Designing a minibinder against an actinomycete HTH-like domain-containing protein

The target is an HTH-like domain-containing protein from Actinomycetes.

Target sequence: MSRFQFVADHLHAFEVKWLCALVEVARSSFYAWLAGADGRAAREAADQVLAERIRVVHDEDNTYGAPRITAELNDGVPDGERVNHKRVARVMRSHGIAGYRRRRRENHGG

Starting binder sequence: NKLKKLRKRKFRKAKKKFVKKQDKRHKKYLKILKKKGLSPKAIKKKIRNYKKLPREVIKKAKKLMQQ

In silico complex, binder last:
Amino acid sequence: MSRFQFVADHLHAFEVKWLCALVEVARSSFYAWLAGADGRAAREAADQVLAERIRVVHDEDNTYGAPRITAELNDGVPDGERVNHKRVARVMRSHGIAGYRRRRRENHGG
Amino acid sequence: NKLKKLRKRKFRKAKKKFVKKQDKRHKKYLKILKKKGLSPKAIKKKIRNYKKLPREVIKKAKKLMQQ
């Protein structure tokens, strides 16, 4: 795992300033790397890290949807460092994480 | 060598600042939990979980900077 990827993986919970300082990279260099050719792959990998955190919360109560999981992830997090619920919802969809209900849905049959 | 020692010193300084920031977040969170009227047991659990992630992040960063 590269130092730039480490910063990308943890932006959902910590400020870029402090993450960059920990691994001794300039913020400008990180953003240039993220904007470059590898940026999409880097964001996809960071989404996988976020998905792992989402699964931990979801495993505690698998009826939770994206709004509740977002609230749990952001519990105690300052406003400028919070993860966006739209990103949580998108990551849940792309990684097959759903708030399960015991009842079957009629939509599957038409 | 000199580069490894410099990198270790810089990491130690960055870690100190990061920990100070997390301690401030912890104190604010504790005040919020107390105002909500949560039981002492519930507060202790939330604080324990709250501290896990920054510790894991520091551990990962240290491993990267030792390579």

Both the structures and the binding outcomes described here were computed, not measured, so every gain or loss is a prediction.

1. The first mutant combined K17F + R25P + K46H + A61I, and its predicted affinity for the target decreased greatly, so the starting design stayed the template. In helix 1, Lys17 had lain against the target's Trp18, while Arg25 had hydrogen-bonded to the backbone of Ala13 and paired with Glu81. In helix 2, Ala61 had met the target's Phe6 and Leu22, and Lys46 had touched nothing steadily. The mutant complex could not be modelled reliably, so its new contacts cannot be read. Losing the charge of Arg25 may have contributed, but the four replacements cannot be separated.

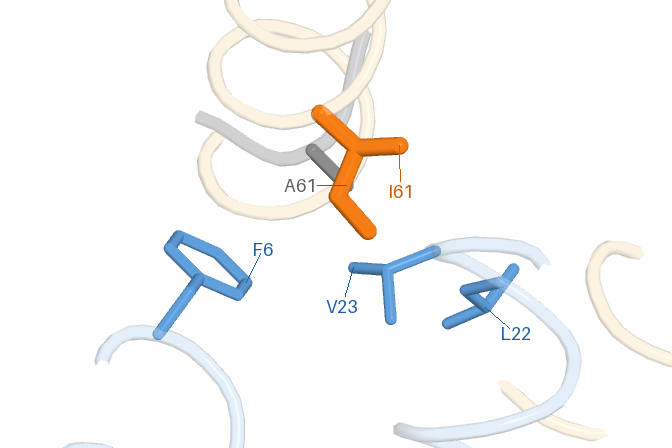
Close-up of A61I, with the old side chain gray, the new one orange and the target's Phe6, Leu22 and Val23 blue. Dashes in these pictures mark polar contacts in a single prediction; the text follows the consensus of the predictions, so the two can differ.

2. In silico, F11I + L53S should lower affinity for the target by a wide margin, and neither replacement was kept. Phe11 in helix 1 had covered the target's Leu22, and Leu53 in helix 2 had rested on its Phe14 and Arg53. Once again the model gave no dependable placement. A plausible reason is that small, polar serine is a poor partner for Phe14, though F11I came with it and may share the blame.

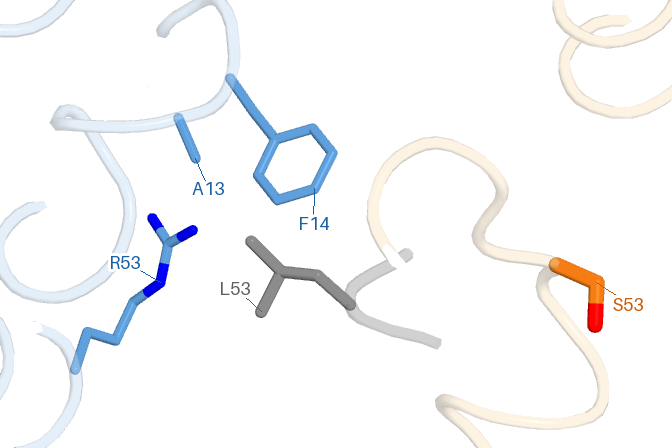
Close-up of L53S, laid onto the earlier design's pose, with the target's Ala13, Phe14 and Arg53.

3. K17L + Q22N + P54K + K60E makes predicted binding stronger, and this mutant became the template with all four replacements. In helix 1, Leu17 kept the contact with the target's Trp18, and Asn22 stayed against Phe14 while adding a hydrogen bond to the backbone of Glu15. In helix 2, Lys54 still touched Phe14, and Glu60 kept Phe6 while gaining Met1 and a hydrogen bond to His10. The added polar contacts may have helped, but no single replacement can be credited.

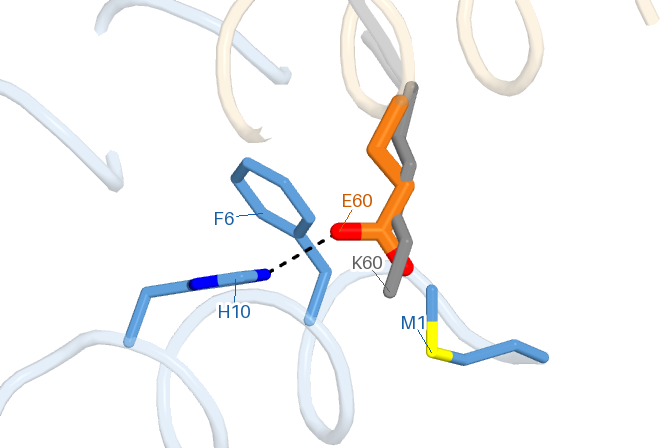
Close-up of K60E, with the old binder laid onto the new pose and the target's Met1, Phe6 and His10 shown.

4. Should K28R + Y29K be made, recognition of the target is predicted to continue unaltered; the template was left as it was. Both residues are in helix 1, and neither had a steady contact with the target before or after. That probably explains the indifference. A salt bridge between the binder's Lys10 and the target's Glu24 appeared in this model, with no visible benefit.

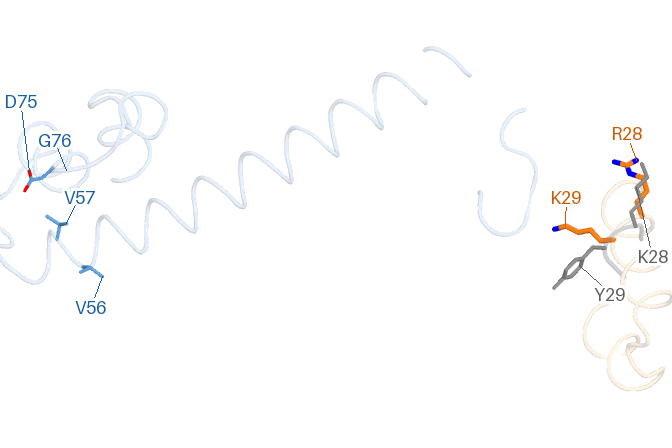
Close-up of Y29K and K28R, with the target's Val56, Val57, Asp75 and Gly76.

5. The predicted affinity of the R25Q + I32V + L33F + L53W variant was maintained, and the template did not change. In helix 1, Gln25 only grazed the target's Glu15, which Arg25 had contacted more firmly, and Phe33 reached Asp75; position 32 remained idle. In helix 2, Trp53 spread from Phe14 onto His12, Ala13 and Arg53. The binder also shifted, losing Asn22's bond to Glu15 and Lys54's contact with Phe14. Trp53's larger aromatic surface may have offset these losses.

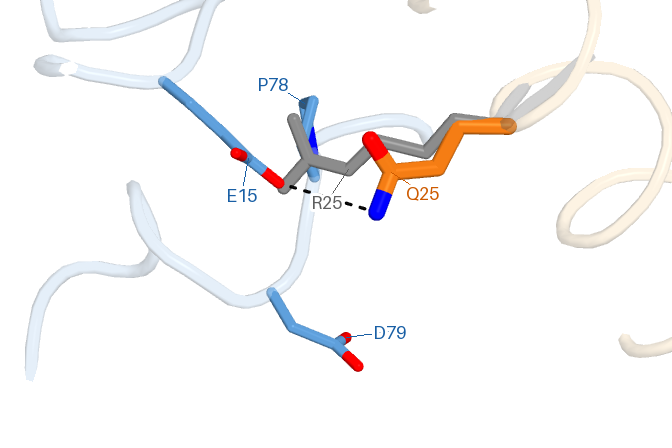
Close-up of R25Q, with the old binder laid onto the new pose and the target's Glu15, Pro78 and Asp79 shown.

6. In silico, Y50A + E60K should not alter affinity for the target, so the template was retained. Both positions are in helix 2. Tyr50 had touched the target's Phe14, and alanine left that contact empty. Lys60 still met Phe6 but gave up Met1 and the hydrogen bond to His10, and Asn22's bond to the Glu15 backbone also vanished. The contacts do not explain why so many losses carried no predicted cost.

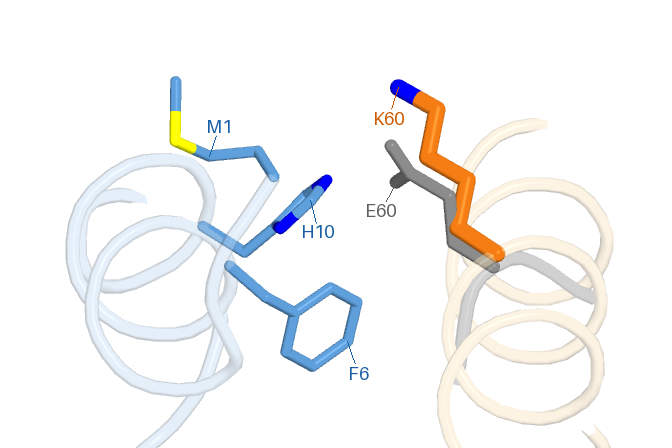
Close-up of E60K, with the target's Met1, Phe6 and His10.

7. N22K + Y29H makes predicted binding much weaker, and the template stood. Both changes fall in helix 1. Lys22 stayed against the target's Phe14 but exchanged its hydrogen bond to the Glu15 backbone for one to the Ala13 backbone, while Tyr50 and Lys54 both lost Phe14. Position 29 made no steady contact either way, so suspicion falls on N22K. The longer, charged lysine may suit this spot less well than asparagine.

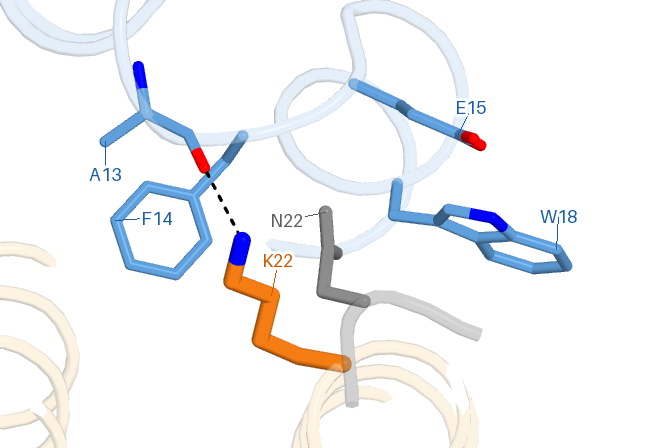
Close-up of N22K, with the target's Ala13, Phe14, Glu15 and Trp18.

8. Should I32Y + A61G be made, recognition of the target is predicted to stay the same, and neither replacement was adopted. Tyr32 in helix 1 found no steady partner, as Ile32 had not. In helix 2, Gly61 merely brushed the target's Phe6, whereas Ala61 had touched both Phe6 and Leu22. The methyl group removed is small, which may be why its loss cost so little.

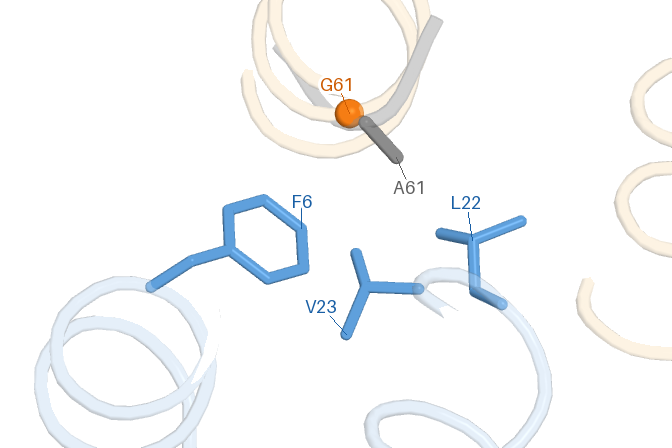
Close-up of A61G, with the target's Phe6, Leu22 and Val23.

9. The F18K + Y50W variant's predicted affinity for the target decreased greatly, and the template was unchanged. Phe18 in helix 1 had touched the target's Phe14, Trp18, Leu19 and Leu22; Lys18 kept only a faint contact with Trp18. In helix 2, Trp50 still met Phe14. The binder moved, and Leu17 and Lys21 lost Trp18 as residues of helix 2 took it up. Putting a charge where an aromatic ring had met a greasy surface is the likeliest cause, though Y50W was not tested apart.

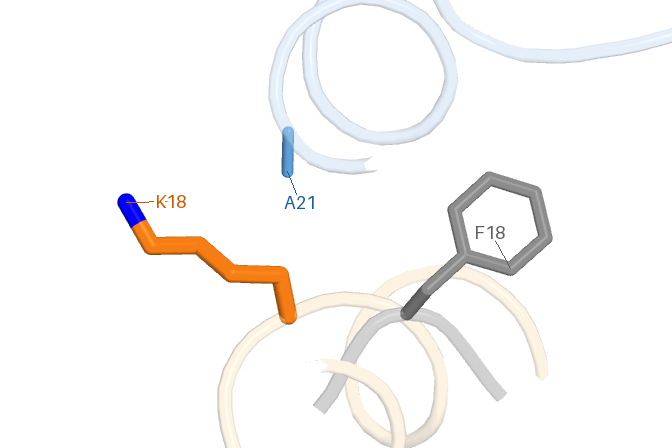
Close-up of F18K, with the old binder laid onto the new pose and the target's Ala21 shown.

10. In silico, E60M + A61H should lower affinity for the target substantially, so both were dropped. These neighbors in helix 2 had covered the target's Met1 and Phe6, with Glu60 bonded to His10 and Ala61 touching Leu22. The mutant's placement was too uncertain for its contacts to be interpreted. Histidine is much bulkier than alanine and may not have fitted, but E60M cannot be cleared.

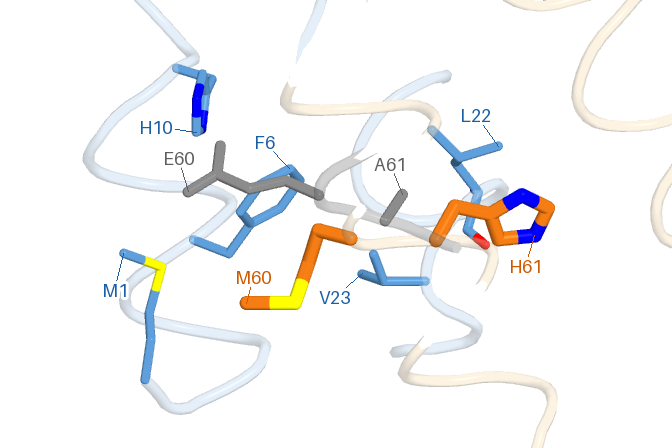
Close-up of E60M and A61H, with the target's Met1, Phe6, His10, Leu22 and Val23.

11. K36T + A61V makes predicted binding weaker, and the template was kept. Position 36 in helix 1 had no steady contact before or after. In helix 2, Val61 still touched the target's Phe6 and Leu22, just as Ala61 had, so the contacts themselves do not account for the loss. Valine's extra bulk is a possible reason, with K36T a less likely contributor.

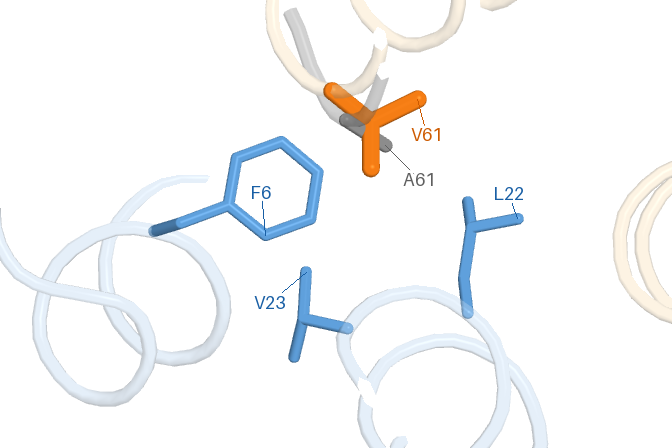
Close-up of A61V, with the target's Phe6, Leu22 and Val23.

12. Should K21L + K28R + E60A + A61L be made, recognition of the target is predicted to deteriorate severely; none of the four was carried forward. In helix 1, Leu21 kept the target's Trp18 and Arg28 just grazed Pro78. In helix 2, Ala60 lost Met1 and the bond to His10, and Leu61 lost Leu22. The binder shifted, separating Phe11 from Leu22 and Leu17 from Trp18. The larger Leu61 may have helped push it away, but four simultaneous changes leave this open.

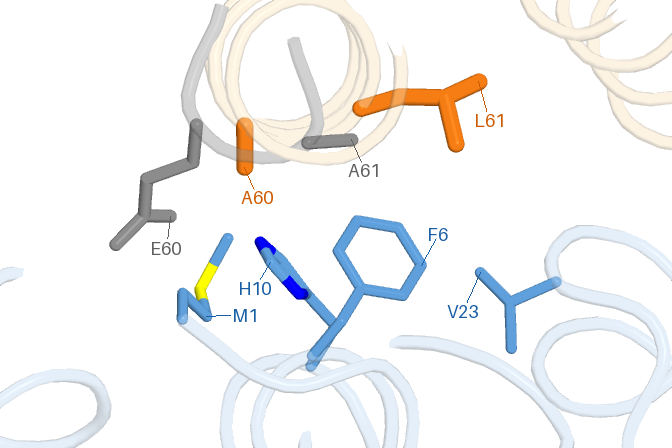
Close-up of E60A and A61L, with the old binder laid onto the new pose and the target's Met1, Phe6, His10 and Val23 shown.

13. The predicted affinity of the F18L + K21T + R25Q + L53I variant decreased greatly, leaving the template in place. In helix 1, Leu18 held the target's Trp18 and Leu22 but lost Phe14 and Leu19; Thr21 kept Trp18, and Gln25 had only light contacts. In helix 2, Ile53 stayed on Phe14, but Tyr50 left it. Loss of the Phe18 ring is a reasonable explanation, though not an isolated one.

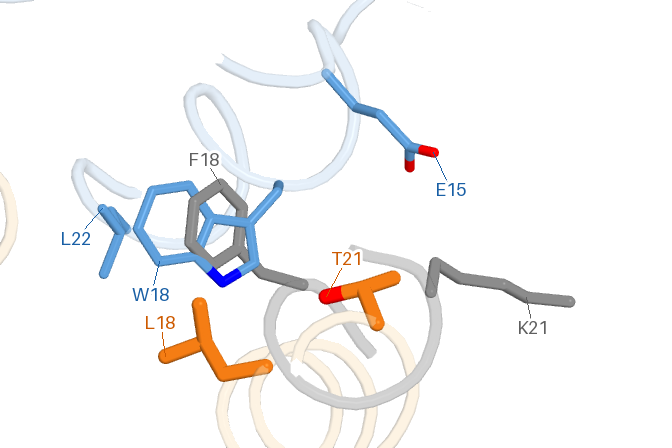
Close-up of F18L and K21T, with the old binder laid onto the new pose and the target's Glu15, Trp18 and Leu22 shown.

14. In silico, E56K + V57A should raise affinity for the target, and both replacements entered the template. They are neighbors in helix 2. Lys56 came just within reach of the target's His10, where Glu56 had made no steady contact. Ala57 kept all of Val57's partners: Phe6, His10 and Phe14. The smaller side chain may fit more comfortably there, but the gain cannot be divided between the two.

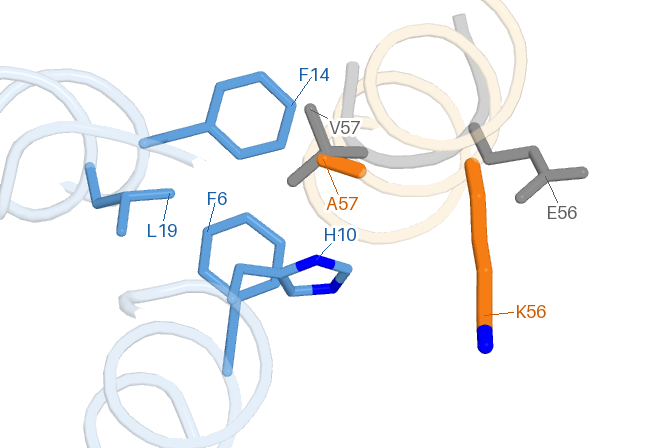
Close-up of V57A and E56K, with the target's Phe6, His10, Phe14 and Leu19.

15. K10R + L17P + K35R + K44A makes predicted binding no different, so the template carried on without them. In helix 1, Arg10 preserved the salt bridge to the target's Glu24, as expected when one positive charge replaces another, and Pro17 still touched Trp18. Positions 35, in helix 1, and 44, in helix 2, had no steady contact in either version.

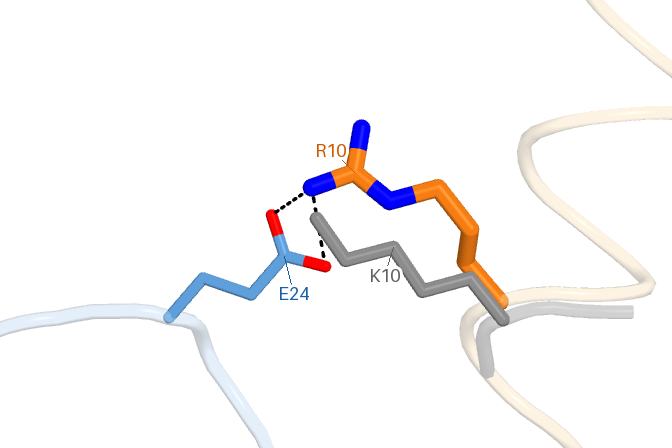
Close-up of K10R, with the target's Glu24.

16. Should K10D + F11L + L53Y + K54I be made, recognition of the target is predicted to deteriorate, and all four were set aside. In helix 1, Asp10 lost the salt bridge to the target's Glu24 and Leu11 lost Leu22. In helix 2, Tyr53 added Ala13 to Phe14, and Ile54 kept Phe14. Placing a negative charge near Glu24 probably hurt, although the loss of Phe11 may matter as well.

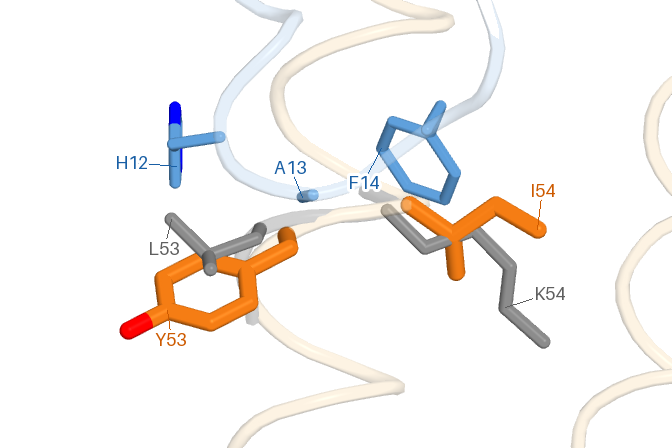
Close-up of L53Y and K54I, with the target's His12, Ala13 and Phe14.

The best design overall is therefore the mutant from paragraph 14, which carries K17L + Q22N + P54K + K60E + E56K + V57A relative to the start and is predicted to bind better than it.

Final binder sequence: NKLKKLRKRKFRKAKKLFVKKNDKRHKKYLKILKKKGLSPKAIKKKIRNYKKLKRKAIKEAKKLMQQ

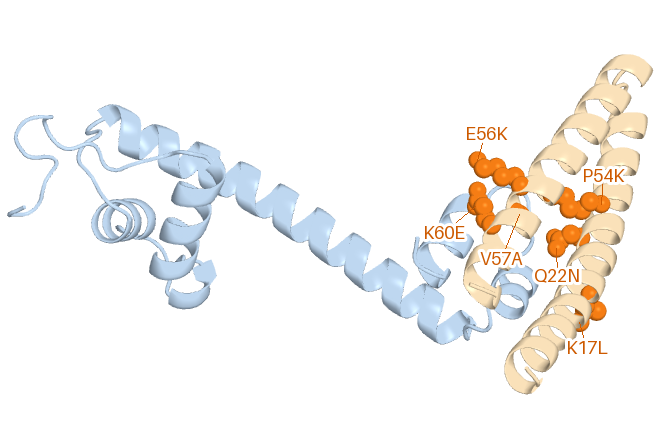
The whole final complex, with the target pale blue, the binder pale orange and the side chains that differ from the start as orange spheres.

What this target wants from a binder

The predictions favor a greasy, partly aromatic face on helix 1. Phe18 is its center, meeting the target's Phe14, Trp18, Leu19 and Leu22; both lysine and leucine there accompanied large losses. Phe11 against Leu22 also looks worth keeping, since isoleucine and leucine each appeared in weaker mutants, though always alongside a change at position 53. Position 17 needs something that can rest on Trp18: leucine was part of a gain, and proline was tolerated in the model, though proline in a helix is a general risk.

Around that face, charge should complement the target. Position 10 favors lysine or arginine opposite Glu24, and aspartate is best avoided. Asparagine suits position 22 better than lysine, although its hydrogen bond to Glu15 could disappear without a predicted penalty.

On helix 2, position 61 favors a small residue beside Phe6 and Leu22. Alanine served best and glycine was tolerated, while valine, isoleucine, leucine and histidine all appeared in weaker mutants, never alone. Alanine also works at position 57. Position 53 calls for a side chain that covers Phe14: leucine and tryptophan held up, whereas serine is a poor prospect. At position 60, glutamate can reach His10, but lysine was tolerated too, so that bond seems helpful at most. Because nearly every lesson comes from combined replacements, each is best treated as a lead to test one change at a time.